Interviewer: The target is an integrase from Halobacteria: MGVYKTVEQVPDYARLSHYTASYSGRDVWSEYYNAELSDAAETVEYEAGLVEESWKGHMDECGRHHALAKPADVEAWFTKLVDRMQYKRAYNPYWVRLEEFYDYLVWHTDHPHTYHPARMAAGQGGVTNEIWCFKIRER

The starting antibody Fv, numbered sequentially along its heavy (H:) and light (L:) chains, is: VH: QVQLQQSGPGLVKPSGTLSLTCAVSGASLSSGLHASWVRQSPGRGLEWIGGIVSSGRSYYSPSLKSRVTMSVDQPKNQFSLHLTSVTAADTAVYYCARRYEFLTYWGQGTLVTVSS VL: DIQLTQSPSSLSVSVGDRVTITCRASQAIGYYLAWYQQKPGKAPKLLLYATDVRQSGVPSRFSGSGSGTDFTLTISSLQPEDFATYYCQHLGLRGFFGGGTKVEIK

Co-folded model of the target and the binder:
């Protein structure tokens, strides 16, 4: 599960683009928030709000639902973020929250996700790989 | 470019209601954004009054909570402050503010004087 | 509710001096602290966010440090344009400010 290096290697039936119609108009971020973060501290609520606004805005520009990103969408987003903030701030809260959002989608049976777009992007190099390397140093 | 333009009366009678509006251009008010009001009395520092997110959830300073309400008009891309039962202690410059990512954008400020 | 206590409340200093201002939170806030500069009649200007990250265009003589509850703004060599009042603010849903520190000419 999830061993493909690029979205082009994923079988058509498993590609997230296949699910566009079933996600149209659905606020999946709020589902994630209510499932995982509803009792979180105010700091986490604040962080989730920052990430939600930025991620949804970016995905609207890409023309894809915020739950159905391509790895290239994630790479493009972090490329924009590091132009206006330092890597440590792109890592926390932006990478941390986005990674947890897609972890939620991959692990829950109500979602068809068989790969993690953010981790797939990090595996391909680029800015997401640099941020992922920062994660290892911060552990 | 994001700009915040304040409007509202600069003079309010004691026991009346202070009402200010902040119009946002260059960005939309949306889920996860923070819109807030801050004031500064003469000879005093900055005081956070409260904030509201686009979902409608509001957070208010405990000292003002009983007298303050805030609202968002998403079609007009505006947010507003109402402070009731004002006294001379509420005389201040009032600022609206909006946080996007880690940045805060400020309105131009409105001096509101409470006087008979 | 988080309270921010700034110290000192004022400083009398000369151009070229190293200036240190502290901000203490009543409970841990991680790195969620901003510093502002305010001159009379103007809205506050953001200097630093997330404890130690300089806003674009802010000179390198401004730096920040700290975590948890104890935070510091440092001006390494004060310039004439740095005479102002400085505020810390919690970056959160409840954006409380510190009481301010007025930096004035000796």
């Amino acid at each position: 599960m999830g061993v493909y290096k690029t979205v082009e290697q994923v079988p058509d039936y498993a590609r997230l683009s296949h699910y566009t119609a079933s996600y149209s108009g659905r606020d999946v971020w709020s589902e994630y928030y209510n499932a995982e973060l509803s009792d979180a501290a105010e700091t986490v609520e604040y962080e989730a709000g920052l990430v939600e606004e930025s991620w949804k805005g970016h995905m609207d520009e890409c023309g894809r639902h915020h739950a159905l990103a391509k790895p290239a969408d994630v790479e493009a987003w972090f490329t924009k973020l590091v132009d206006r903030m330092q890597y440590k701030r792109a890592y926390n809260p932006y990478w941390v929250r986005l990674e947890e959002f897609y972890d939620y989608l991959v692990w829950h049976t109500d979602h068809p996700h068989t790969y993690h777009p953010a981790r797939m992007a990090a595996g391909q190099g680029g800015v997401t790989n640099e941020i992922w390397c920062f994660k290892i140093r911060e552990r | 470019q994001v700009q915040l333009q304040q409007s509202g009366p600069g003079l309010v009678k004691p026991s009346g209601t202070l009402s200010l509006t902040c119009a946002v251009s260059g960005a939309s008010l949306s889920s996860g954004l923070h819109a807030s009001w801050v004031r500064q009395s003469p000879g005093r520092g900055l005081e956070w009054i409260g904030g509201i997110v686009s979902s409608g959830r509001s957070y208010y300073s405990p000292s003002l909570k009983s007298r303050v309400t805030m609202s968002v008009d998403q079609p007009k891309n505006q947010f507003s402050l109402h402070l009731t039962s004002v006294t001379a202690a509420d005389t201040a410059v009032y600022y609206c503010a909006r946080r996007y990512e880690f940045l805060t954008y400020w309105g131009q400020g409105t001096l509101v004087t409470v006087s008979s | 509710d988080i309270q921010l206590t700034q110290s000192p409340s004022s400083l009398s200093v000369s151009v070229g001096d190293r200036v240190t201002i502290t901000c203490r939170a009543s409970q841990a806030i991680g790195y969620y602290l901003a510093w502002y500069q305010q001159k009379p009649g103007k809205a506050p200007k953001l200097l630093l966010y997330a404890t130690d990250v300089r806003q674009s265009g802010v000179p390198s003589r401004f730096s920040g440090s700290g975590s948890g509850t104890d935070f510091t703004l440092t001006i390494s060599s004060l310039q004439p344009e740095d005479f102002a009042t400085y505020y810390c603010q919690h970056l959160g849903l409840r954006g409380f400010f510190g009481g301010g520190t007025k930096v004035e000419i000796k």

Designer: Every structure and binding effect described here comes from computational prediction rather than laboratory measurement.

Interviewer: How does predicted affinity respond to L:G92D in the first trial?

Designer: It falls sharply, so the starting design remains the running best. L:Gly92 in CDR-L3 only grazes target Tyr46, and with aspartate the complex cannot be modelled reliably. The loop may need glycine's small size or flexibility, but the contacts don't settle that.

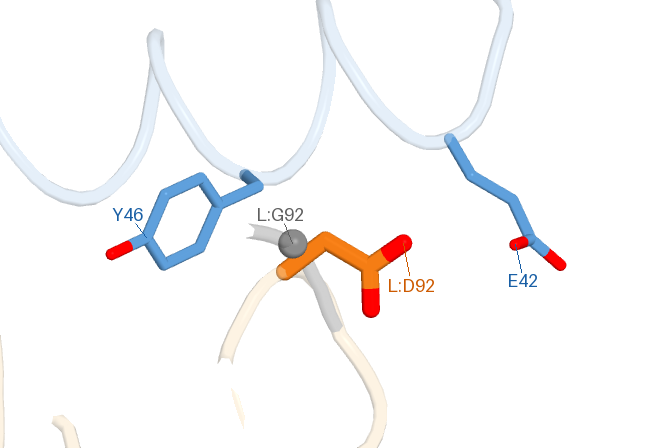
L:G92D beside target Glu42 and Tyr46, with the old side chain in gray, the new one in orange and target residues in blue. Dashes in these pictures mark polar contacts in a single prediction; the text counts only contacts that most of the models share.

Interviewer: What is the net effect of H:G32S?

Designer: A large net loss in predicted binding, and the glycine stays. H:Gly32 in CDR-H1 brushes target Gly49, Leu50 and Glu52, while the serine variant has no trustworthy placement. Perhaps even a small side chain crowds the loop against this helix.

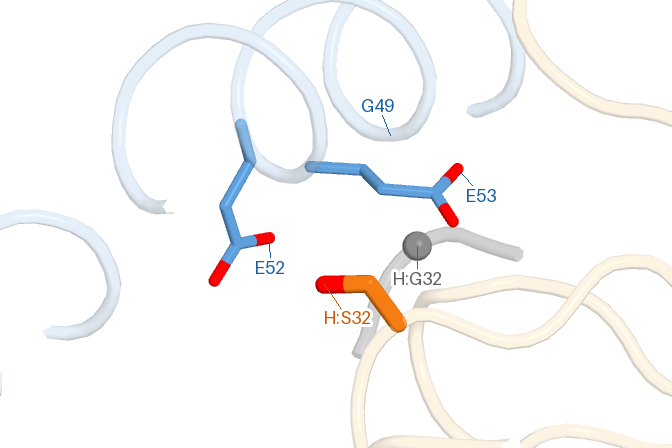
H:G32S beside target Gly49, Glu52 and Glu53.

Interviewer: Does L:V53D change how well the binder holds on?

Designer: Yes, the predicted hold becomes firmer, and this is now the running best. L:Val53 in CDR-L2 rests against Gln86 in a target loop. Aspartate keeps that contact and adds a hydrogen bond, suggesting that a polar partner suits the glutamine better. L:Asp52 also gains a hydrogen bond to target Gln86, and H:His34 settles against target Gly49 and Leu50.

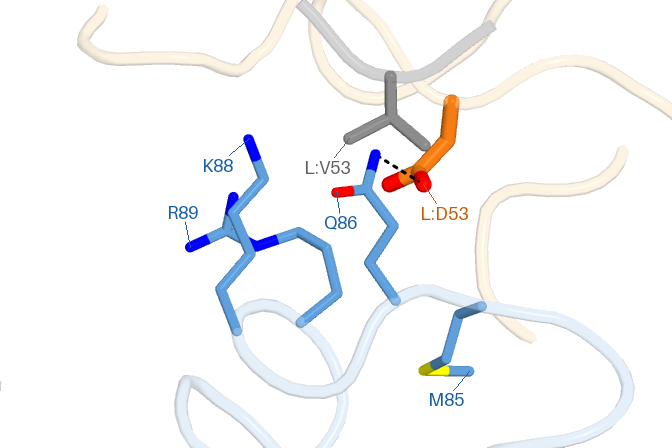
L:V53D beside target Met85, Gln86, Lys88 and Arg89.

Interviewer: Suppose someone swaps in L:D52E and L:L93K. Upgrade, downgrade or a wash?

Designer: A large predicted downgrade, so neither is kept. In CDR-L2, L:Glu52 preserves the salt bridge to target Lys88, but both it and L:Asp53 lose their hydrogen bonds to target Gln86. In CDR-L3, L:Leu93 lies against target Glu42, Glu45 and Tyr46; lysine gains a salt bridge to Glu45 but leaves the tyrosine. The new charge pair apparently cannot repay those losses, though either mutation could be responsible.

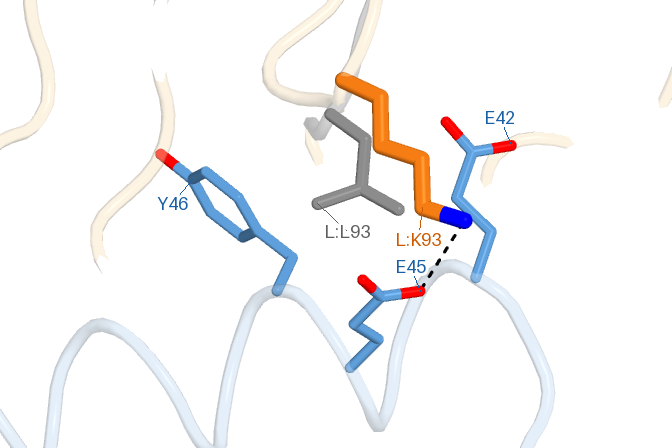
L:L93K beside target Glu42, Glu45 and Tyr46.

Interviewer: How does H:E101T compare with the running best?

Designer: It falls far short in predicted affinity and is dropped. H:Glu101 in CDR-H3 hydrogen-bonds to target Ser54, touches target Tyr94 and forms a salt bridge with target Arg84. Threonine is shorter and uncharged, so it probably cannot span those partners, but its modelled complex is too uncertain to confirm this.

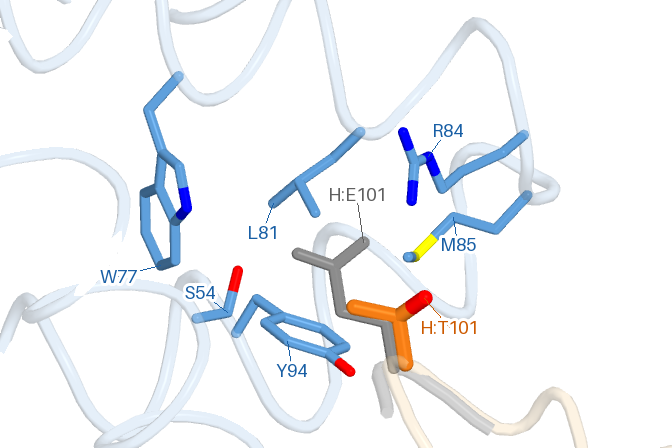
H:E101T beside target Ser54, Trp77, Leu81, Arg84, Met85 and Tyr94.

Interviewer: Describe the change in predicted affinity from H:R98T.

Designer: It falls steeply, so the arginine stays. H:Arg98 in CDR-H3 forms a salt bridge with target Glu53, whereas threonine makes no lasting contact. H:His34 and H:Arg99 also lose packing against that helix. New contacts appear, including a hydrogen bond from H:Ser54 to target Glu53, but they seem a poor substitute.

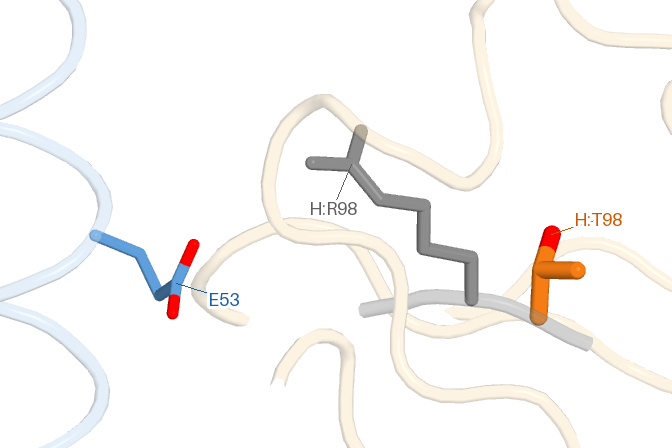
H:R98T beside target Glu53.

Interviewer: What is the net effect of H:Y59F together with L:Y31F?

Designer: A net gain in predicted binding, and both join the running best. Each removes a hydroxyl. In CDR-H2, H:Tyr59 hydrogen-bonds to target Glu45, while phenylalanine merely skims target Glu42. In CDR-L1, L:Phe31 keeps the tyrosine's contact with target Arg89 and replaces its hydrogen bond to the backbone of target Asn92 with packing on that residue. Losing hydrogen bonds doesn't readily explain a gain, and neither mutation can be credited alone.

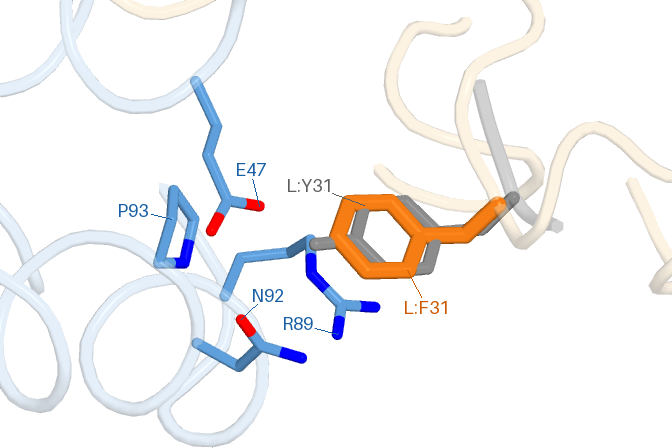
L:Y31F beside target Glu47, Arg89, Asn92 and Pro93.

Interviewer: Does H:R99E alter the binder's hold?

Designer: Yes, the predicted hold is greatly reduced, and the running best stands. H:Arg99 in CDR-H3 lies against target Tyr46 and hydrogen-bonds to it, while glutamate finds no stable partner. Other contacts go too, including that of H:Phe102 with target Arg89. A negative charge is probably unwelcome beside this glutamate-rich helix.

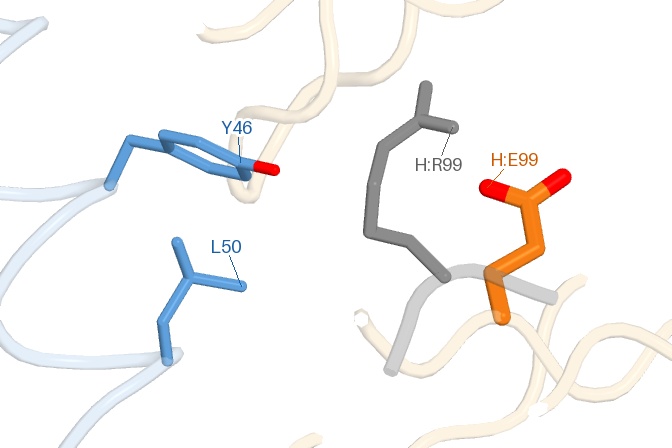
H:R99E beside target Tyr46 and Leu50.

Interviewer: Suppose H:L33I goes in. Upgrade, downgrade or a wash?

Designer: More of a wash in the predictions, so leucine stays. Both side chains at this CDR-H1 position make only glancing contact with target Glu53, so exchanging these similar hydrophobic residues probably changes little at the interface.

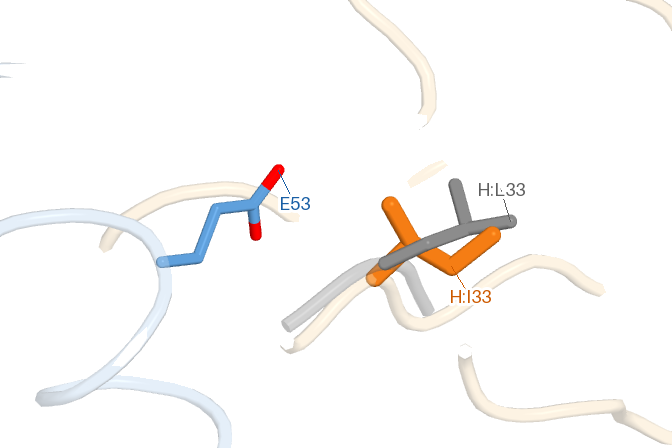
H:L33I beside target Glu53.

Interviewer: How does L:R94S measure up against the running best?

Designer: It falls short in predicted affinity and is set aside. L:Arg94 in CDR-L3 forms a salt bridge with target Glu42, and the short, neutral serine keeps no regular contact. CDR-L2 also loses contacts with target Met85 and Gln86. The charge pair appears useful, though this loss is smaller than those at the CDR-H3 arginines.

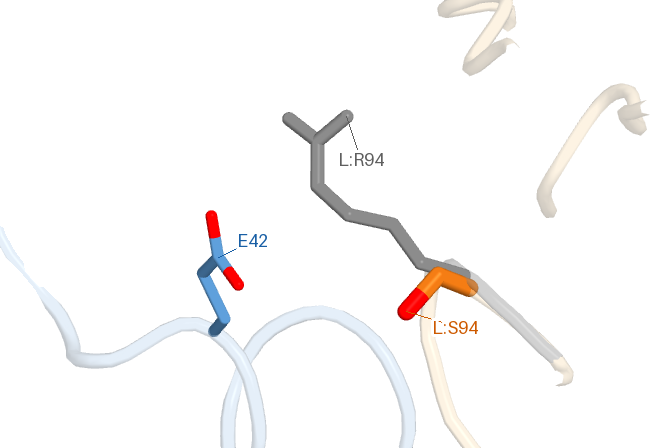
L:R94S beside target Glu42.

Interviewer: What happens to predicted affinity with H:R57K and H:L103V?

Designer: It holds about steady, and neither is carried forward. In CDR-H2, lysine preserves the salt bridge that H:Arg57 makes with target Glu45, suggesting that either positive residue serves. In CDR-H3, H:Leu103 leans on target Arg84, which the shorter valine hardly reaches. That contact may matter little, unless the mutations offset each other.

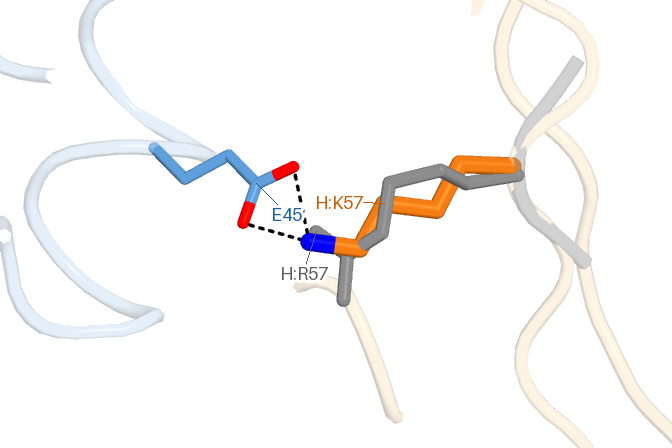
H:R57K beside target Glu45.

Interviewer: What is the net effect of H:S31V with L:L93D?

Designer: A large net loss in predicted binding, so both are dropped. H:Ser31 in CDR-H1 touches target Glu52 and hydrogen-bonds to target Lys56, and valine maintains neither contact. L:Asp93 gives up leucine's packing and puts a negative charge near target Glu45. The salt bridge from H:Arg98 to target Glu53 also goes, as does H:Tyr100's packing, despite some new contacts nearby. Repulsion is a plausible contributor, but this trial doesn't separate the mutations.

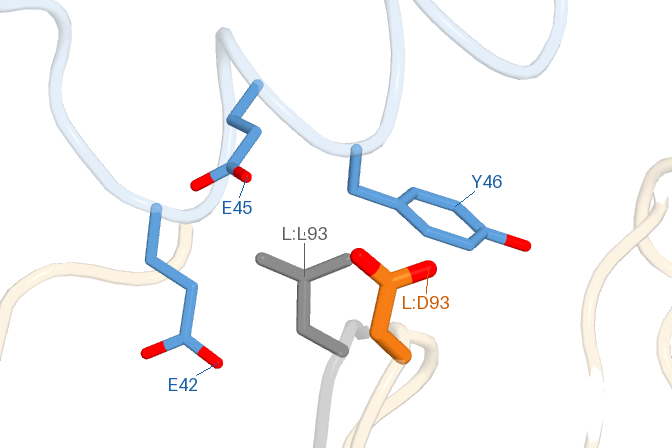
L:L93D beside target Glu42, Glu45 and Tyr46.

Interviewer: Does H:S31R change how well the binder holds on?

Designer: No, the predicted hold is essentially unaffected, and serine stays. Arginine leaves target Glu52 and Lys56 to lie against target Gly57 and form a salt bridge with target Asp60. It seems to trade one set of contacts for another of similar worth.

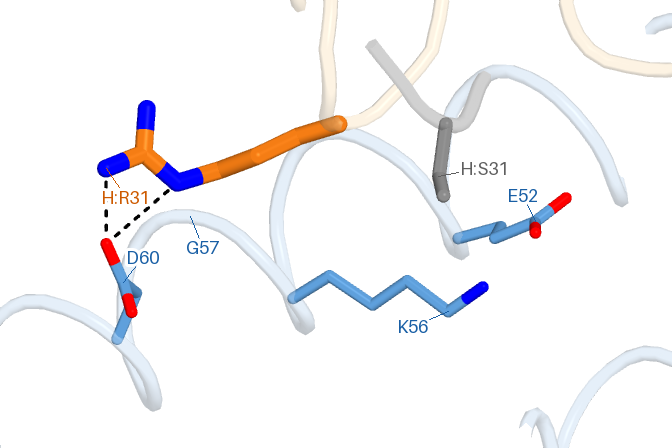
H:S31R beside target Glu52, Lys56, Gly57 and Asp60.

Interviewer: Suppose someone swaps in L:D53N. Upgrade, downgrade or a wash?

Designer: A predicted upgrade, and it becomes the running best. Asparagine keeps aspartate's packing on target Gln86 and the hydrogen bond to its backbone, but loses the other hydrogen bond to it and the contact with target Met85. L:Asp52 also loses a hydrogen bond to target Gln86.

Farther away, H:Arg99 gains packing on target Leu50 and a salt bridge to target Glu53, and H:Phe102 reaches target Met85, while some heavy-chain contacts with target Tyr46 go. Since aspartate beats valine and asparagine beats aspartate, the position seems to prefer a polar residue without needing a charge. The gain may come from the wider rearrangement, as the local contacts don't explain it.

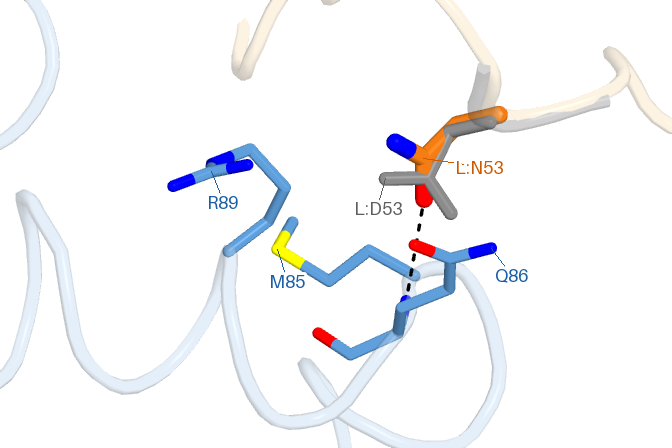
L:D53N beside target Met85, Gln86 and Arg89.

Interviewer: Which design is best overall?

Designer: The one carrying H:Y59F, L:Y31F and L:V53N. Its predicted binding is far better than the starting design's, and its interface is modelled with confidence: VH: QVQLQQSGPGLVKPSGTLSLTCAVSGASLSSGLHASWVRQSPGRGLEWIGGIVSSGRSFYSPSLKSRVTMSVDQPKNQFSLHLTSVTAADTAVYYCARRYEFLTYWGQGTLVTVSS VL: DIQLTQSPSSLSVSVGDRVTITCRASQAIGFYLAWYQQKPGKAPKLLLYATDNRQSGVPSRFSGSGSGTDFTLTISSLQPEDFATYYCQHLGLRGFFGGGTKVEIK

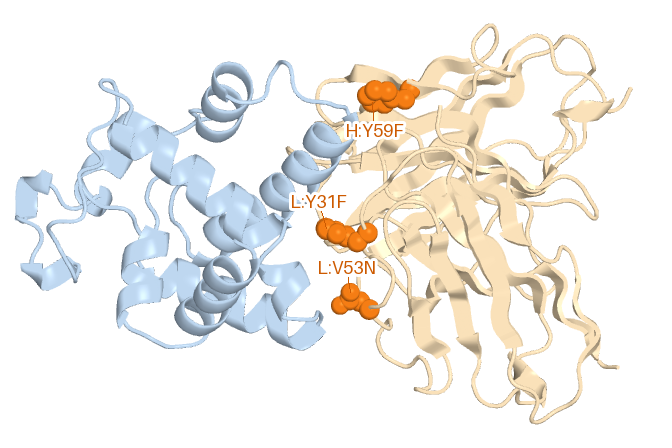
The whole final complex, with the target in pale blue, the binder in pale orange and side chains that differ from the start as orange spheres.

Interviewer: What does this target want from a binder?

Designer: The predictions favor positive side chains along its acidic helix: L:Arg94 at target Glu42, arginine or probably lysine at H:57 facing target Glu45, and H:Arg98 and H:Arg99 at target Glu53. They also favor keeping H:Glu101, which hydrogen-bonds to target Ser54.

Aromatic and hydrophobic residues supply the packing. L:Tyr32, L:Leu91 and L:Leu93 gather around target Tyr46, while H:Phe102 sits among target Leu50, Met85, Arg89, Pro93 and Tyr94. Phenylalanines at H:59 and L:31 are favored as a pair. At the target's Gln86 loop, the best option tried is the neutral, polar L:Asn53, with L:Asp52 pairing with target Lys88 nearby.

The predictions argue against replacing H:Gly32 or L:Gly92, removing the arginines of CDR-H3 and CDR-L3, or pointing negative charges at the acidic helix. They also caution that a new salt bridge need not help when existing contacts are given up to make it.